# Substitutions in an antibody Fv modelled against the phosphocarrier protein NPr

The starting design is an antibody Fv with no settled place on its target: the model cannot position it with confidence. The target is the phosphocarrier protein NPr from Pontiella. Nothing here is measured, and every structure and outcome is a computed prediction.

Target sequence: MYLREKEGTLDTHSQIVRINSRFGLHMRPAAEISKVASNFDAIVVFYKGVRIAHAHSVVEMLMLGAFHGDELKMTSVGSDAKEALKAIADLLADYSDDQSPQDIDSEAA

Starting design: VH: EVQLVESGGGLVQPGGSLRLSCAASGFTISSYMMHWVRQAPGKGLEWVASIRTDLGVIYYADSVKGRFTISADTSKNTAYLQMNSLRAEDTAVYYCARLGGSPSSGERKYYWGQGTLVTVSS VL: DIQMTQSPSSLSASVGDRVTITCRASQSVLDYVAWYQQKPGKAPKLLIYSASKLQSGVPSRFSGSRSGTDFTLTISSLQPEDFATYYCQQDYSPPLTFGQGTKVEIK

Binder residues carry the prefix H: for the heavy chain or L: for the light chain, and residues without a prefix belong to the target. Numbering runs sequentially along each chain and follows no antibody scheme. Each trial alters the current lead, the best design so far, and is compared with it.

## L:Ser93Asn

What happens when L:Ser93 in CDR-L3 becomes asparagine? The variant is inferior to the starting design by the score. An amide offers more hydrogen-bonding options than a hydroxyl, but neither design is placed reliably, so contacts cannot explain the decline.

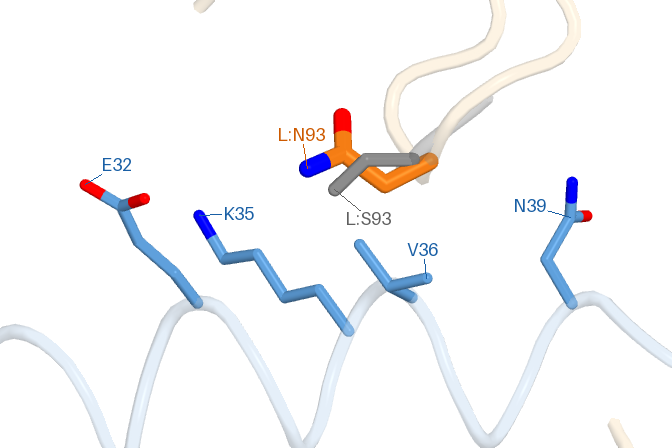
Close-up of L:Ser93Asn with Glu32, Lys35, Val36 and Asn39, showing the old side chain in gray, the new one in orange and target residues in blue. Each close-up shows one of several predicted models, with close polar atoms joined by dashes; some don't hold up in repeat predictions, and the text doesn't count them.

## H:Arg52Tyr

How does the design fare with tyrosine replacing H:Arg52 in CDR-H2? By the score, the result is inferior. A flexible, positively charged side chain gives way to a neutral ring, but the pose is uncertain before and after, and no particular contact can be blamed.

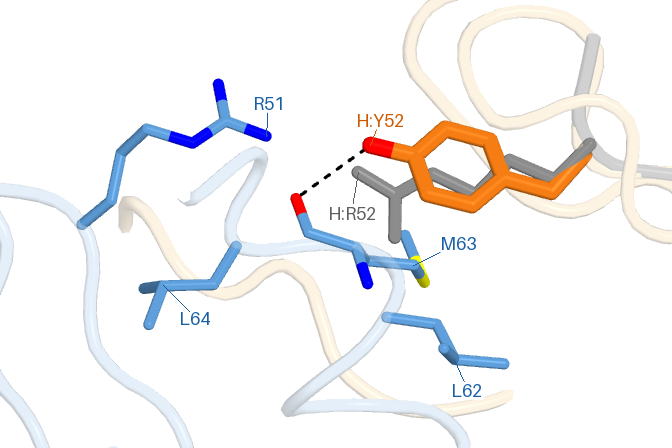
H:Arg52Tyr with Arg51, Leu62, Met63 and Leu64, the old binder laid onto the new pose.

## H:Tyr59Pro

What does proline do in place of H:Tyr59, also in CDR-H2? This substitution is inferior by the score, and the starting design remains the current lead. Proline removes an aromatic ring and constrains the backbone. Either could matter, though there is no dependable pose in which to check.

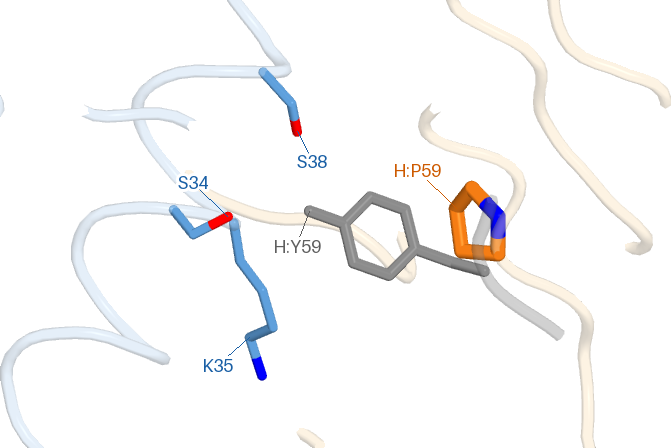
H:Tyr59Pro with Ser34, Lys35 and Ser38.

## L:Tyr92Phe

What follows from changing L:Tyr92 in CDR-L3 to phenylalanine? The variant is superior by the score and becomes the current lead. The Fv now takes up a defined position, with L:Phe92 resting against Val36 in a target helix and its backbone hydrogen-bonding to Asn39.

The two side chains differ only by a hydroxyl. A plausible inference is that this nonpolar spot suits a plain ring, since burying a hydroxyl without a partner is costly.

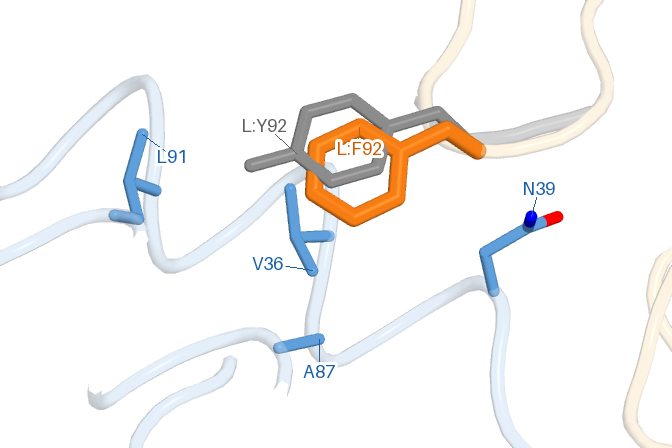
L:Tyr92Phe with Val36, Asn39, Ala87 and Leu91.

## H:Arg52Lys

What is the effect of exchanging H:Arg52 for lysine? The score rates it far inferior to the current lead. The arginine hydrogen-bonds to the backbone of Ser38 and Phe40, where a helix runs into a loop, and with lysine the model no longer places the Fv confidently.

Both residues are positive, so charge alone seems insufficient. Arginine's broad guanidinium group can donate to several backbone carbonyls at once, an arrangement that lysine's shorter reach and single amino group probably cannot reproduce.

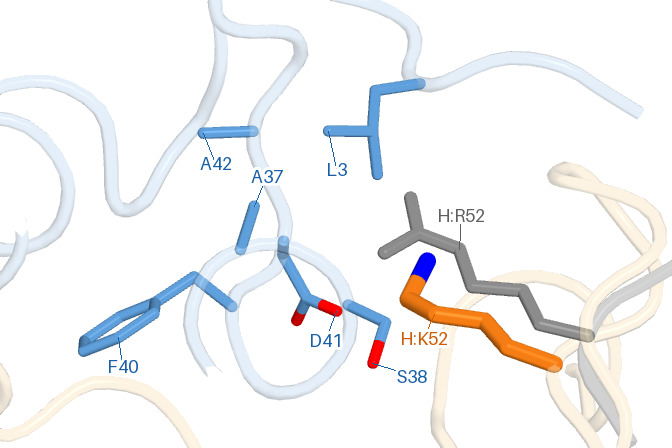
H:Arg52Lys with Ala37, Ser38, Phe40, Asp41 and Ala42.

## L:Pro94Thr

How does threonine compare with L:Pro94 in CDR-L3? It is inferior by the score, so proline stays. The proline ring lies against Lys35 and Asn39. Threonine instead forms a backbone-to-backbone hydrogen bond with Lys35 and a hydrogen bond to Asn39, while L:Asp91 loses its backbone bond to Asn39.

New hydrogen bonds need not improve a design. Proline's packing and rigidity may hold the loop in a shape that serves its neighbours better.

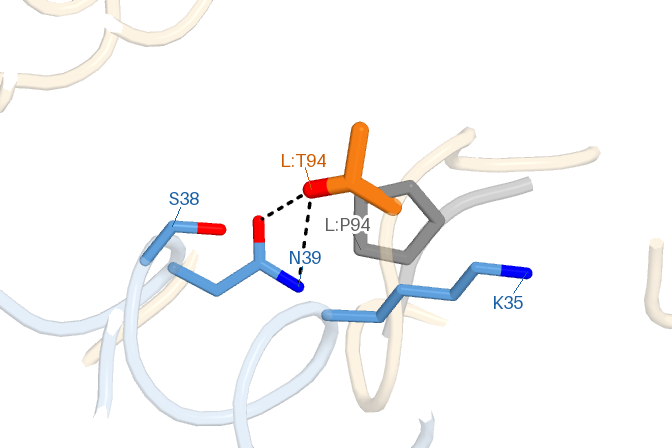
L:Pro94Thr with Lys35, Ser38 and Asn39.

## H:Ser105Leu

What happens if H:Ser105 in CDR-H3 becomes leucine? The design is far inferior by the score. Serine only grazes Asp80 in a target loop, yet the leucine variant has no reliable pose. So faint a contact does not explain the size of the drop. A hydrophobic side chain may be poorly suited to these polar surroundings, or may alter how CDR-H3 folds.

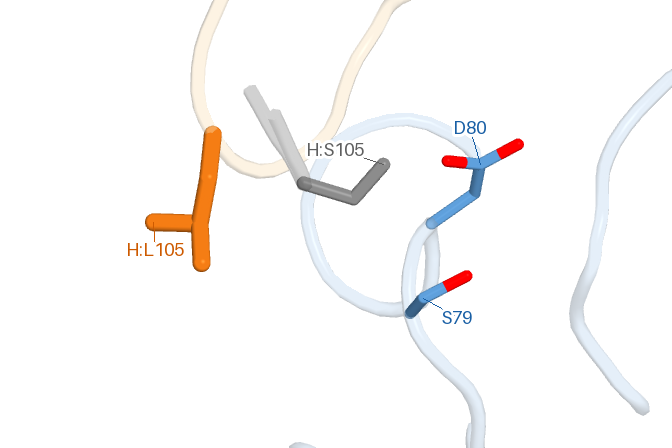
H:Ser105Leu with Ser79 and Asp80, the variant laid onto the earlier design's pose.

## H:Tyr59Asp

What does aspartate do at H:Tyr59? By the score it is far inferior, and the current lead is unchanged. Tyrosine packs against Lys35, whereas aspartate leaves the placement of the whole Fv uncertain.

An acid near a lysine might suggest a salt bridge, but lysine also has a long hydrocarbon stem on which a ring can rest. Both aspartate and the earlier proline lack that broad surface, which suggests that the ring is what counts.

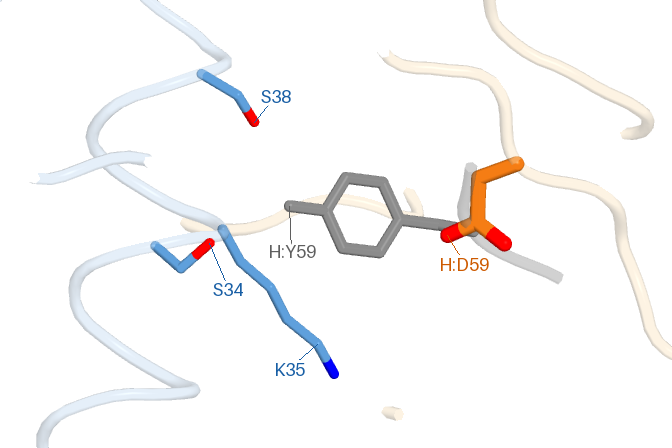
H:Tyr59Asp with Ser34, Lys35 and Ser38.

## H:Tyr32Ser/L:Asp91Asn

What comes of pairing H:Tyr32Ser in CDR-H1 with L:Asp91Asn in CDR-L3? The pair is superior by the score, and both substitutions enter the current lead. Where H:Tyr32 packs against Asp41 in a target loop, serine hydrogen-bonds to it. L:Asn91 keeps the backbone bond to Asn39 that aspartate makes, and H:Lys109 gains a hydrogen bond to Ser79.

A small hydroxyl donor may suit a carboxylate better than a bulky ring does, and shedding a negative charge may help near a surface rich in acids. Neither substitution is tested alone, so the credit cannot be divided.

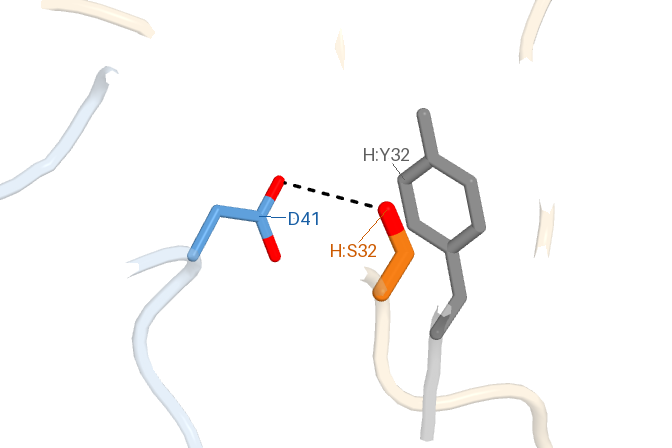
The H:Tyr32Ser substitution with Asp41.

## H:Ser105Arg

How does arginine fare in place of H:Ser105? It is about level with the current lead by the score and is not adopted. Serine by now has no lasting contact with the target. Arginine reaches the backbone of Ser79 with a hydrogen bond, but H:Ser102 stops packing against Asp80.

The added bond brings no clear benefit. Since this large residue is tolerated, bulk alone is an unlikely reason for leucine's result, although leucine was tested on an earlier lead.

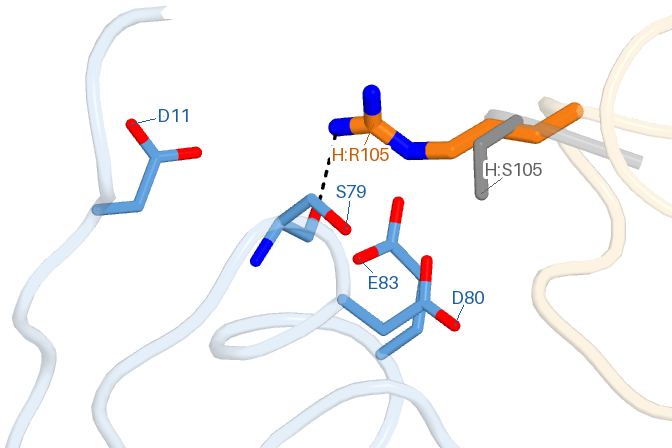
H:Ser105Arg with Asp11, Ser79, Asp80 and Glu83.

## H:Leu55Phe

What changes when H:Leu55 in CDR-H2 becomes phenylalanine? The score marks the variant as inferior, and leucine is retained. Leucine packs against Ser38 and His56. Phenylalanine keeps both contacts and also reaches Ile43 on a target strand, but H:Arg52 loses a hydrogen bond to the backbone of Ala42, and H:Tyr59 comes away from Lys35.

The larger ring appears to win its extra contact by displacing its CDR-H2 neighbours.

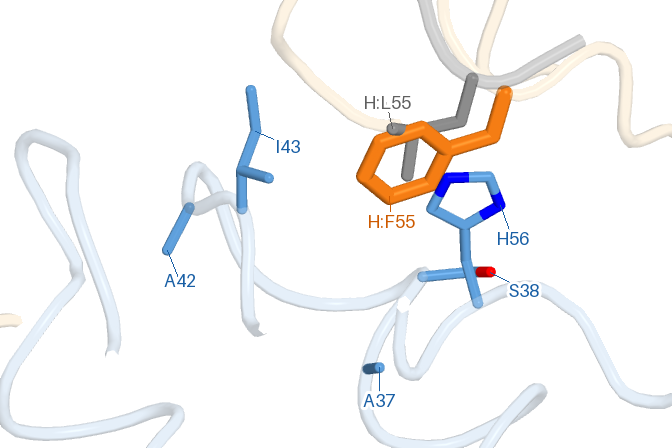
H:Leu55Phe with Ser38, Ala42, Ile43 and His56.

## H:Ser105Gly

What does glycine do at H:Ser105? The two designs are roughly equal by the score, so serine stays. Neither residue touches the target consistently. Elsewhere, L:Tyr32 gains a hydrogen bond to Glu83, and H:Ser102 loses its packing against Asp80.

With serine, arginine and glycine performing alike, this side chain seems to contribute little, and leucine's hydrophobic character remains a possible reason for the exception.

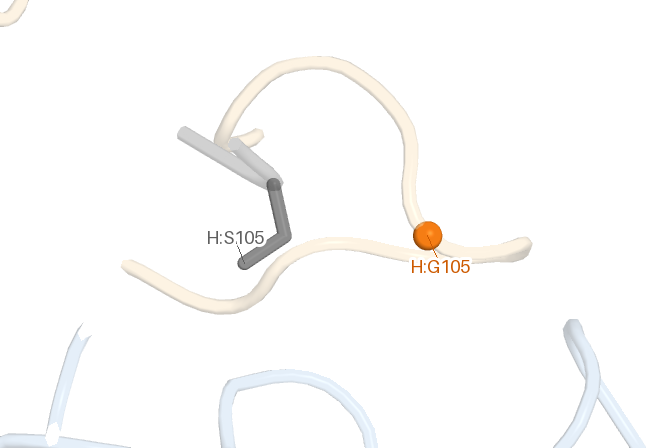
H:Ser105Gly, the old binder laid onto the new pose, with no target residue near enough to be drawn.

## L:Leu30Ser

What results from replacing L:Leu30 in CDR-L1 with serine? This design is superior by the score and takes over as the current lead. Leucine merely brushes Ala87 and Asp90, while serine sits against Asp90 and hydrogen-bonds to both it and Lys86.

Other contacts appear too: L:Asp31 forms a salt bridge with Lys86, L:Ser28 hydrogen-bonds to Asp94, and the backbone of H:Ser104 bonds to Glu83. H:Ser102 loses its contact with Asp80. The small polar residue probably lets CDR-L1 settle closer to this charged helix face, where leucine has little to pack against.

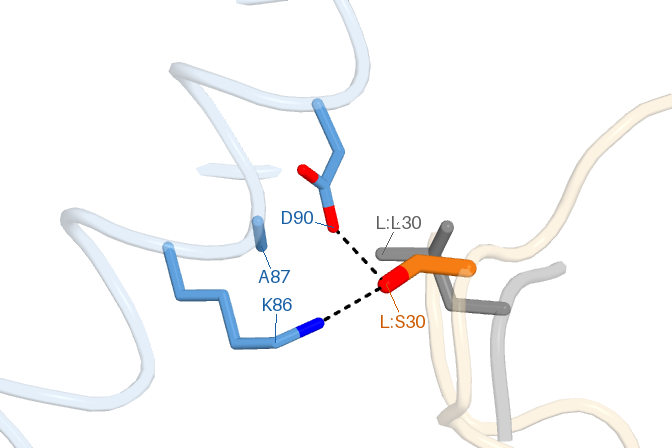
L:Leu30Ser with Lys86, Ala87 and Asp90.

## H:Arg52Ile

How does isoleucine compare with H:Arg52? It proves far inferior by the score. In the current lead, arginine hydrogen-bonds to the backbone of Ser38, Phe40 and Ala42. Isoleucine's side chain can donate no hydrogen bonds, and its variant cannot be placed with confidence. Alongside the tyrosine and lysine results, this points to a specific need for the guanidinium group.

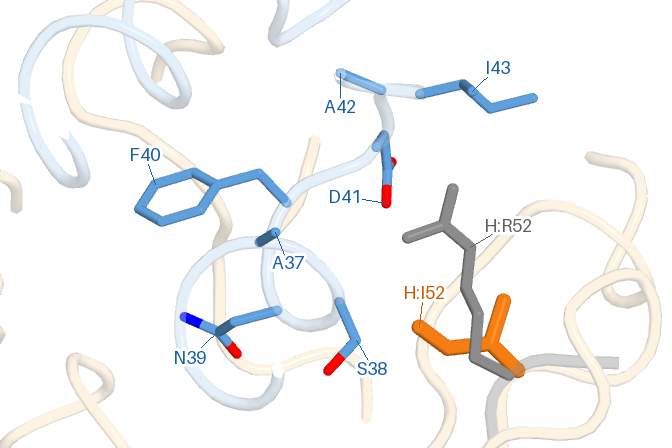
H:Arg52Ile with Ser38, Phe40, Asp41 and Ala42, the variant laid onto the earlier design's pose.

## H:Leu55Asp/L:Tyr32Met

What happens when H:Leu55Asp in CDR-H2 is combined with L:Tyr32Met in CDR-L1? Together they are far inferior by the score, and neither is kept. In the current lead, H:Leu55 packs against Ser38 and His56, while L:Tyr32 lies against Phe40 and Ala87 and hydrogen-bonds to the backbone of Glu83. The variant has no dependable pose.

Aspartate puts a charge at a packing position, and methionine lacks both tyrosine's ring and its hydroxyl. Either could be responsible, or both.

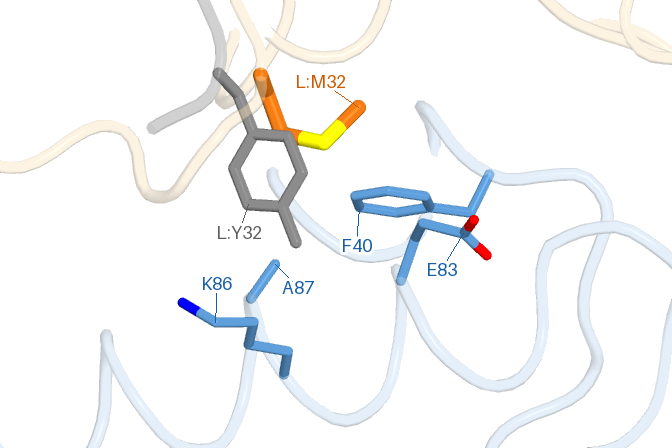
The L:Tyr32Met substitution with Phe40, Glu83, Lys86 and Ala87.

## The resulting design

The best design overall carries H:Tyr32Ser/L:Leu30Ser/L:Asp91Asn/L:Tyr92Phe. It is far superior to the starting design by the score, and its predicted interface is confident, though whether it really binds is unknown.

Final design: VH: EVQLVESGGGLVQPGGSLRLSCAASGFTISSSMMHWVRQAPGKGLEWVASIRTDLGVIYYADSVKGRFTISADTSKNTAYLQMNSLRAEDTAVYYCARLGGSPSSGERKYYWGQGTLVTVSS VL: DIQMTQSPSSLSASVGDRVTITCRASQSVSDYVAWYQQKPGKAPKLLIYSASKLQSGVPSRFSGSRSGTDFTLTISSLQPEDFATYYCQQNFSPPLTFGQGTKVEIK

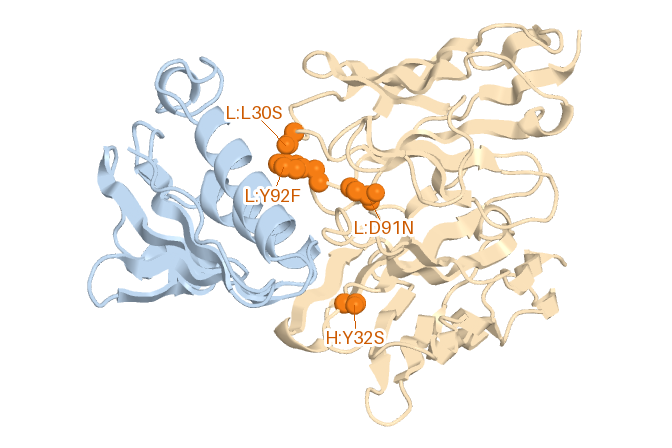
The whole final complex, with the target in pale blue, the binder in pale orange and the side chains that differ from the start as orange spheres.

## What this target wants from a binder

The predictions favor a binder that grips the target from Lys35 to Ala42 and along the helix from Glu83 to Asp94. Between these stretches, they favor a nonpolar ring, L:Phe92, against Val36, Ala87 and Leu91. Beside it, L:Tyr32 covers Phe40 and Ala87, L:Pro94 packs against Lys35 and Asn39, and the backbone of L:Asn91 and L:Phe92 bonds to Asn39.

In CDR-H2, the predictions favor arginine at H:52 for the backbone of Ser38, Phe40 and Ala42, a moderately sized hydrophobic residue at H:55, and tyrosine at H:59 against Lys35. H:Met33 adds packing on Ser38.

Around the charged rim, they favor small polar residues and complementary charges. L:Ser30 meets Lys86 and Asp90, and H:Ser32, introduced together with L:Asn91, meets Asp41. Salt bridges, not themselves tested by substitution, join H:Arg98 to Asp41, H:Lys109 to Asp80 and L:Asp31 to Lys86.

The predictions argue against replacing H:Arg52, even with lysine, against giving up the rings of H:Tyr59 or L:Pro94, and against leucine at L:30 or H:105. They also discourage extra bulk at H:55, where one more contact comes at the expense of those its neighbours already make.